An arginine stood out on the binding surface of the target, a Sel1 repeat-containing protein from Alphaproteobacteria. Projecting from a helix, it faced both acidic and basic side chains of a 75-residue minibinder, so that opposite and like charges gathered around a single residue. The structures described here were computed, and every effect on binding is likewise a prediction, not a measurement.

The target sequence was: MGRKDTDLTHYVADRLAAAENGKTDAFYDLGLLYSTGQGVDRDYVQAHKWFNLAAINGLHRAAVDRGELARDMNVRDIAKAQRQAREWLARH

The binder started as: MTEREKALNYILELAKEFGVTDLTDEFIEFLINRYIEDYKEFYESEKDTGKSDEEIKEMYLKRFKLRFQLKVAMR

In silico complex, binder last:
Amino acid sequence: MGRKDTDLTHYVADRLAAAENGKTDAFYDLGLLYSTGQGVDRDYVQAHKWFNLAAINGLHRAAVDRGELARDMNVRDIAKAQRQAREWLARH
Amino acid sequence: MTEREKALNYILELAKEFGVTDLTDEFIEFLINRYIEDYKEFYESEKDTGKSDEEIKEMYLKRFKLRFQLKVAMR
């Protein structure tokens, strides 16, 4: 594993830790990481969840990116992402 | 160098890095505007966290690179 790959993995861990503290920018960054597959396997369900949490906190660009991402998602996966966002909010 | 020139230079570097050869002037203008608007907001959110200005800029450029990849993929 090269140094850049290790840096991306560390960056994902850092953003996850910041998200546990409710940081809106961390939610948005996780949406970007999961939607592009950088540092993590690409996962549109996770990306939608994280963009949704950022949008709920008032970050309008996250709502735009969530909508664009949803064009490439089926209804079942969107519902799964919405449930995961609700579960996150219930825990935090 | 103006903030718009810095944004354009970085966008062109990213296009080269990712092999993107078909950006329209309109899409580039969209990306420049996102670069400029988002950096100021990001700086304000991070300036009191103990990070240096250089660290804040590096974090922002990483975020923008991810946004570039997403926006190109979704265009």

That arginine was target R61. It formed salt bridges with D38 and E41 on the binder's second helix and lay near R63 and R67 on the third. The third helix also supplied most of the packing: K62 lay against target Y11, L66 against target L32, L33 and Q38, L70 against target F51 and D65, and M74 against target E68.

The first mutant, K65M on the binder's third helix, was expected to be a stronger binder than the start. The lysine had made no lasting contact with the target, whereas methionine rested against target R3. Binder Q69 also gained packing against target T36 and a hydrogen bond to target Q38. A neutral, flexible side chain can lie along an arginine without repelling it, which may explain the gain. This mutant became the running best.

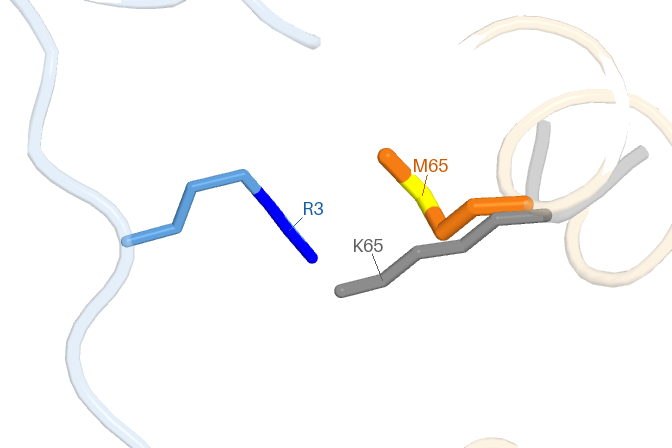
The K65M swap beside target R3, with the old side chain in gray, the new one in orange and the target in blue. Only one of the repeated predictions is pictured each time, with dashes for its possible hydrogen bonds; the text follows the consensus of the predictions, so the two can differ.

The swap S45A on the second helix left predicted binding about the same. Serine had formed a hydrogen bond with target D25, which alanine, lacking the hydroxyl, only grazed. The bond seemed to add little, as often happens when water can satisfy both partners equally well, and serine stayed.

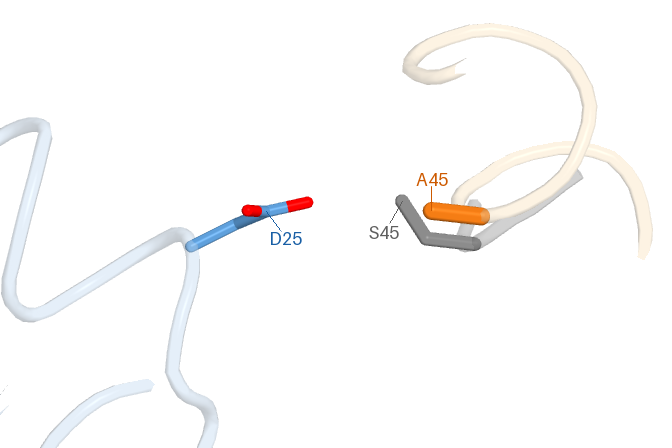
Binder S45A next to target D25.

For L66E, on the third helix, the predicted effect was strongly negative. Leucine had nestled against target L32, L33 and Q38. The mutant could not be placed reliably on the target, so its contacts were unknown, but stripping water from a carboxylate to set it against leucines would probably be costly.

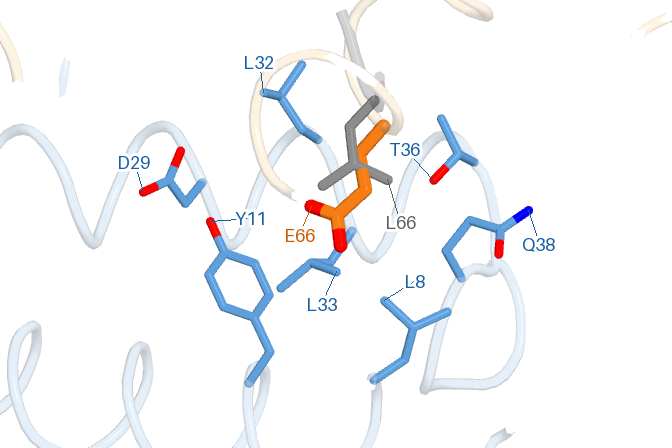
L66E overlaid on the earlier pose, among target residues including D29, L32, L33 and Q38.

F42N, on the second helix, made no appreciable difference to the prediction. The ring had only brushed target D29, and asparagine found no regular partner. Packing of binder R63 on target D25 and of binder Q69 on target T36 also lapsed, apparently at little cost. The swap was not carried forward.

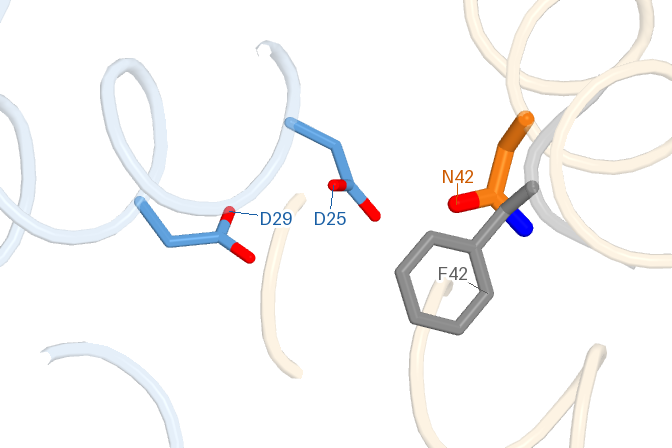
The F42N swap with target D25 and D29.

The E46Q mutant was expected to bind about as well as the running best. In that design the glutamate, on the second helix, formed a salt bridge with target R15, while glutamine merely skimmed target D25. Binder R63 no longer sat close to target R15 or rested on target D25. The loss of a repulsion may have offset the loss of an attraction, and glutamate was retained.

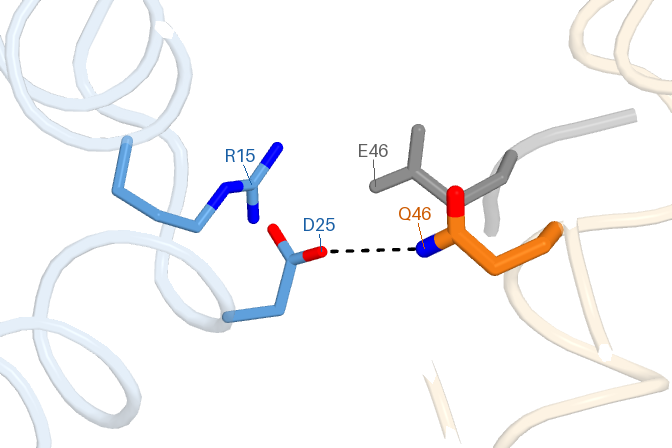
Binder E46Q shown with target R15 and D25.

L66Y gave a mutant expected to be a much weaker binder. The leucine's fit against target L32, L33 and Q38 gave way to a complex too uncertain to interpret. Tyrosine is largely nonpolar but also longer, more rigid and tipped with a hydroxyl, which suggested that this site cared about shape as well as charge.

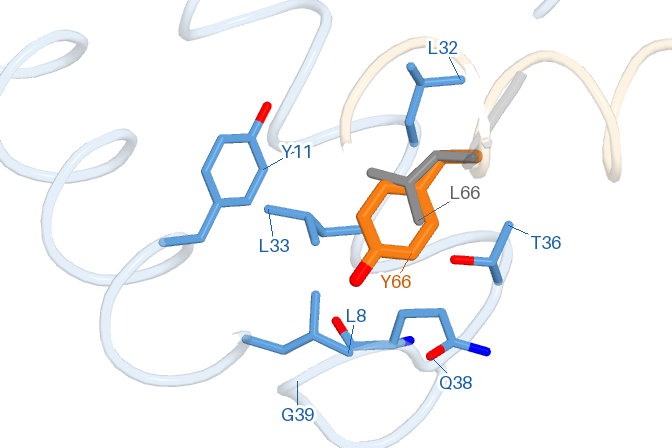
L66Y superimposed on the earlier pose, with target Y11, L32, L33, T36 and Q38 among the residues drawn.

The predicted effect of R63G, on the third helix, was large and negative. Although it lay near the like charges of target R15 and R61, the arginine had bridged to target D25 and D29 and leaned on the former. Glycine made only faint contact with target Y11, D29 and L32, and binder Q69 lost its hydrogen bond to target Q38. New contacts from binder D38, F42 and S45 to target R61, D25 and K23, respectively, did not compensate. The acidic pair probably needed its positive partner, and glycine may also have loosened the helix.

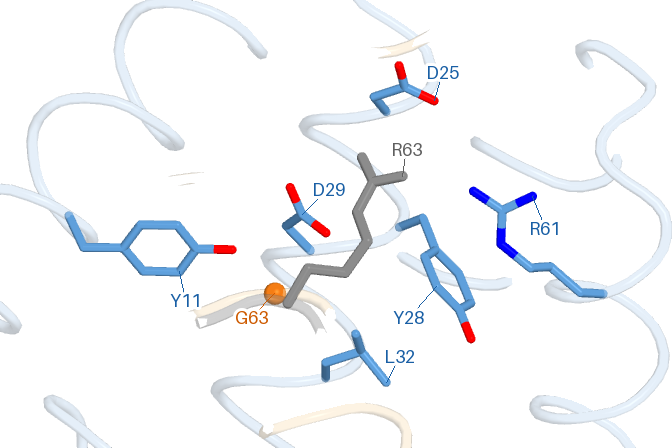
The R63G swap amid target Y11, D25, Y28, D29, L32 and R61.

With L66R, the design was expected to be a far weaker binder. No dependable arrangement of the chains replaced the one in which leucine lay on target L32, L33 and Q38. An acid, an aromatic and a base had now all fared badly here, consistent with a patch that suits a compact aliphatic side chain. The running best still carried K65M alone.

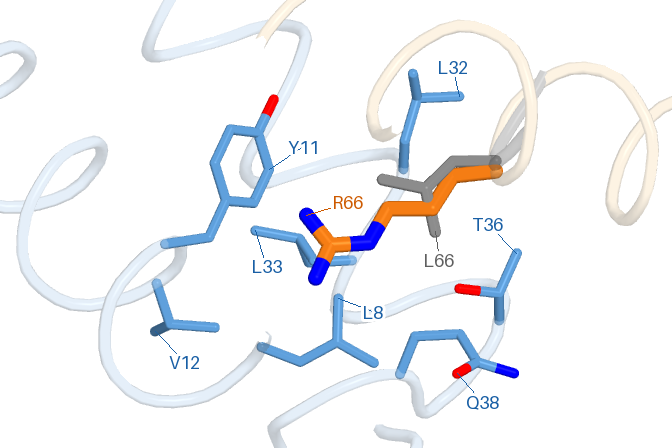
L66R placed on the earlier pose, near target residues including L8, Y11, L32, L33 and Q38.

Q69L, on the third helix, had a positive predicted effect. Glutamine had lain against target T36 and Q38 and made a hydrogen bond to the latter, and leucine kept the packing without the bond. The binder also shifted on the target, its R63 ceasing to press on target D25 and its M74 on target E68. Leucine may have been cheaper to bury than an amide, though the shift made the cause hard to isolate. The swap joined K65M in the running best.

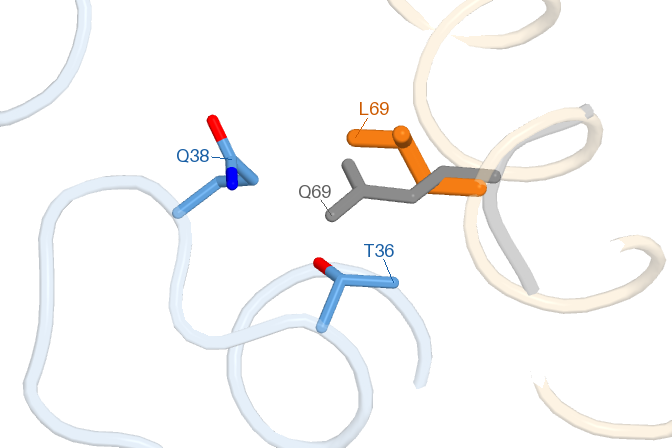
Binder Q69L alongside target T36 and Q38.

The M74K mutant, altered near the end of the third helix, was expected to be a much weaker binder. Methionine had been in only glancing contact with target Y44, E68, L69 and D72. Lysine held on to none of them despite the nearby acids, and binder L70 lost its packing against target F51. That lost hydrophobic contact may have contributed to the drop.

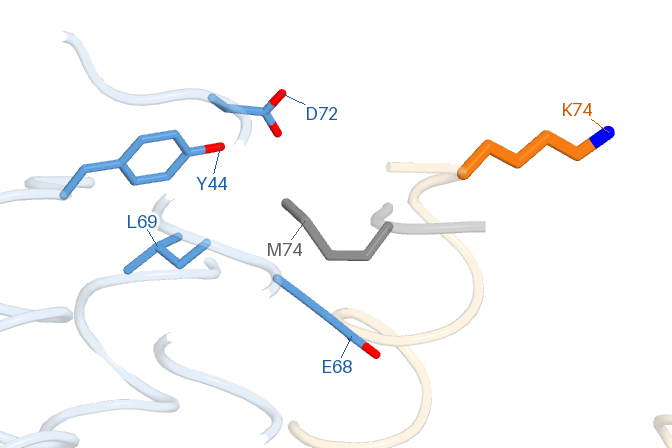
The M74K swap with target Y44, E68, L69 and D72.

On the first helix, F18D had a negative predicted effect. Phenylalanine had just reached target Q38, aspartate made no persistent contact, and binder R63 settled back onto target D25. These small changes did not explain the result. The ring may instead have supported the binder's own fold, a job ill suited to a short, charged side chain.

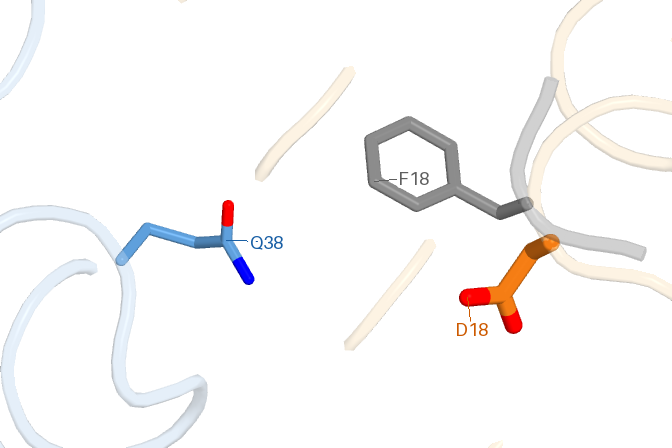
Binder F18D near target Q38.

For M74V, the prediction was sharply negative. Valine still grazed target E68 and D72 but fell short of target Y44 and L69, while binder R34 came close to the like charge of target R61. Such light contacts hardly accounted for so large a loss. Taken with the lysine mutant, the result hinted that the position needed both length and nonpolar character, and methionine stayed.

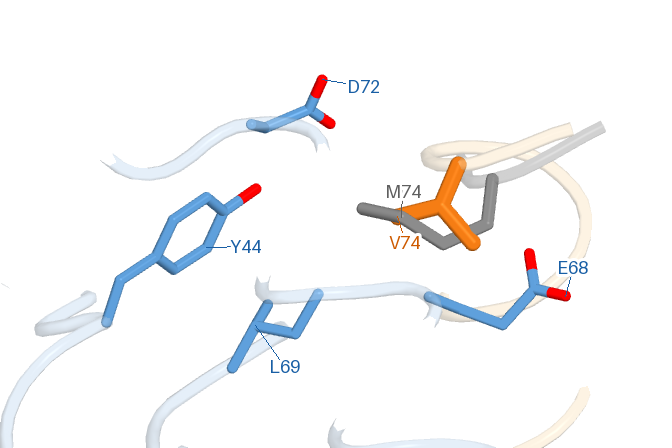
M74V in the neighborhood of target Y44, E68, L69 and D72.

K62I, on the third helix, was expected to make a stronger binder. Both side chains rested on target Y11, but isoleucine offered the ring a wholly nonpolar surface, a plausible source of the gain. Elsewhere, binder E46 bridged to target R15 and left the vicinity of target D25, while binder K51, in a loop, paired with target D14 at the price of approaching target R15. The running best now held K62I, K65M and Q69L.

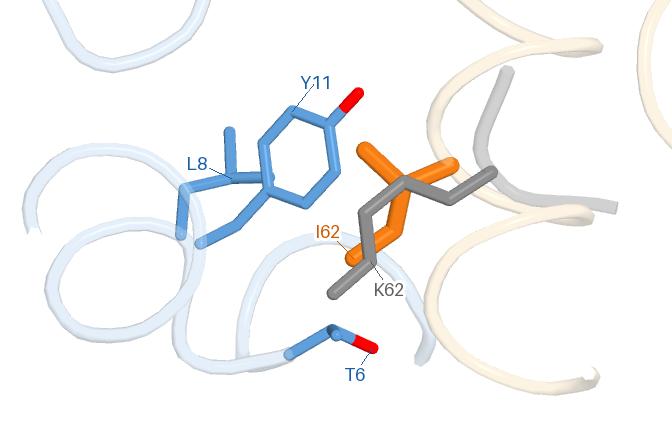
The K62I swap beside target T6, L8 and Y11.

At the same position, the predicted effect of I62N was negative. Asparagine kept the contact with target Y11 and added target L8. Binder M65 regained packing on target R3, but binder L66 lost its own on target Y11. Touching more of the target did not help, presumably because a polar amide was a poor match for these side chains.

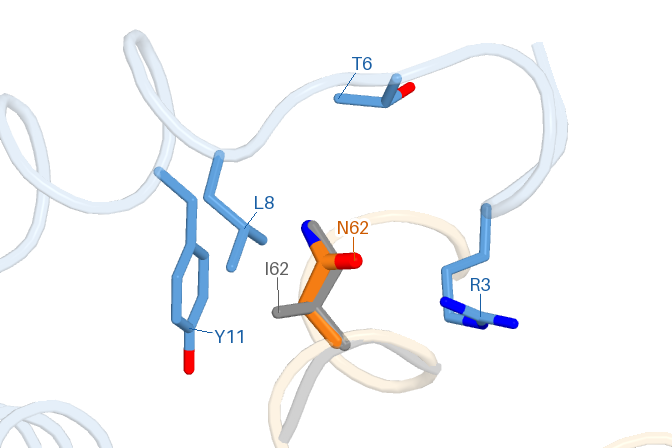
Binder I62N with target R3, T6, L8 and Y11.

F18Y was essentially neutral in the prediction. Like phenylalanine, tyrosine brushed target Q38, and it also came lightly against target K4. Set beside the aspartate mutant, this suggested that the ring mattered and an added hydroxyl did not. The running best was unchanged.

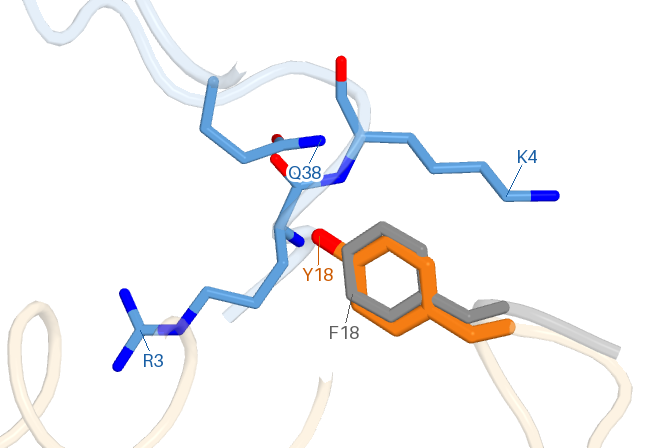
The F18Y swap near target R3, K4 and Q38.

The third-helix mutant R67I was expected to be a stronger binder. Arginine had lain against target Y28 and L32 and formed a hydrogen bond with the tyrosine, but it had also held a positive charge near target R61. Isoleucine kept only the contact with L32. Binder D38 regained its salt bridge to target R61 and binder E58 came to rest on target K4, although binder R34 now approached R61 too. Relief of repulsion from position 67, with a nonpolar partner for the target leucine, probably outweighed the lost bond. The swap was added to the running best.

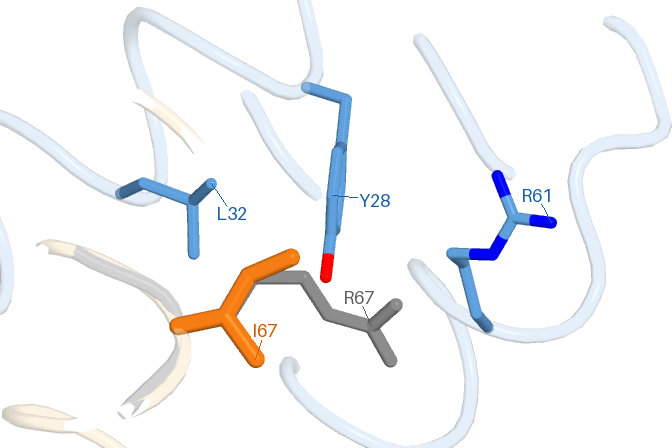
Binder R67I with target Y28, L32 and R61.

Made again in this new background, I62N had a strongly negative predicted effect. Isoleucine had by now been lying against target R3, L8 and Y11, and asparagine kept none of these contacts. Binder S45 lost its hydrogen bonds to target K23 and D25, and binder E46 moved near the like charge of target D25. Added packing of binder L69 on target T36 did not make up for this. The position again seemed to favor a nonpolar side chain, with a penalty that depended on the surrounding design.

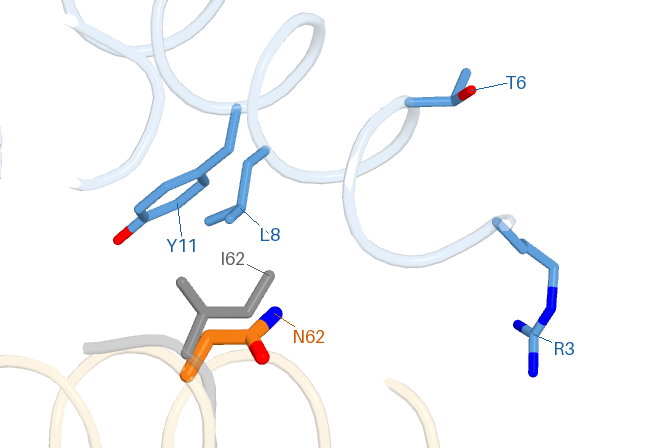
I62N in the design carrying R67I, with target R3, T6, L8 and Y11.

The best design overall combined K62I, K65M, R67I and Q69L. It was expected to be a much stronger binder than the start, and its interface was modelled with confidence.

Its sequence was: MTEREKALNYILELAKEFGVTDLTDEFIEFLINRYIEDYKEFYESEKDTGKSDEEIKEMYLIRFMLIFLLKVAMR

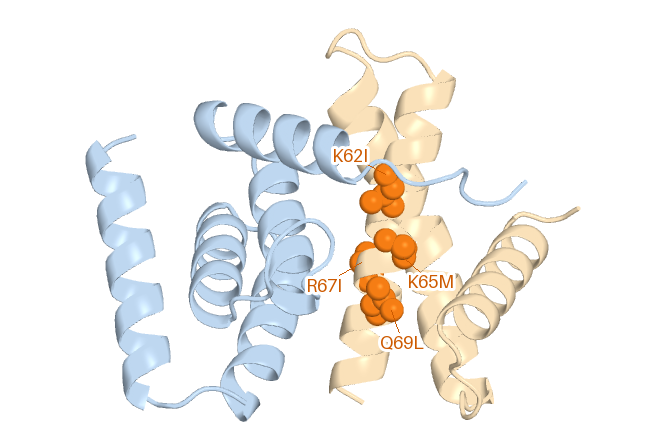
The whole final complex, with the target in pale blue, the binder in pale orange and the side chains that differ from the start as orange spheres.

Against this target, the predictions favored a largely nonpolar face on the binder's third helix. At its center was L66, set against target L32, L33 and Q38. Around it, binder I62 covered target R3, L8 and Y11, M65 lay along target R3, I67 met target L32, and binder L69 met target Q38. Toward the end of the helix, binder L70, which was never varied, rested on target F51, and the long, uncharged M74 reached target E68 and L69.

Charge was favored most clearly at binder R63, opposite target D25 and D29. Binder D38 and E41 paired with target R61, and binder K71 with target D65 and E68, though no swap tested them. Binder positions 42, 45 and 46 each tolerated the one change tried, and position 18 accepted either phenylalanine or tyrosine. The choices the predictions argued against were a charged or bulky aromatic residue at binder position 66, lysine or asparagine at 62, glycine at 63, lysine or valine at 74, and aspartate at 18. At 65 and 67, both close to target arginines, they preferred a nonpolar side chain to a positive one.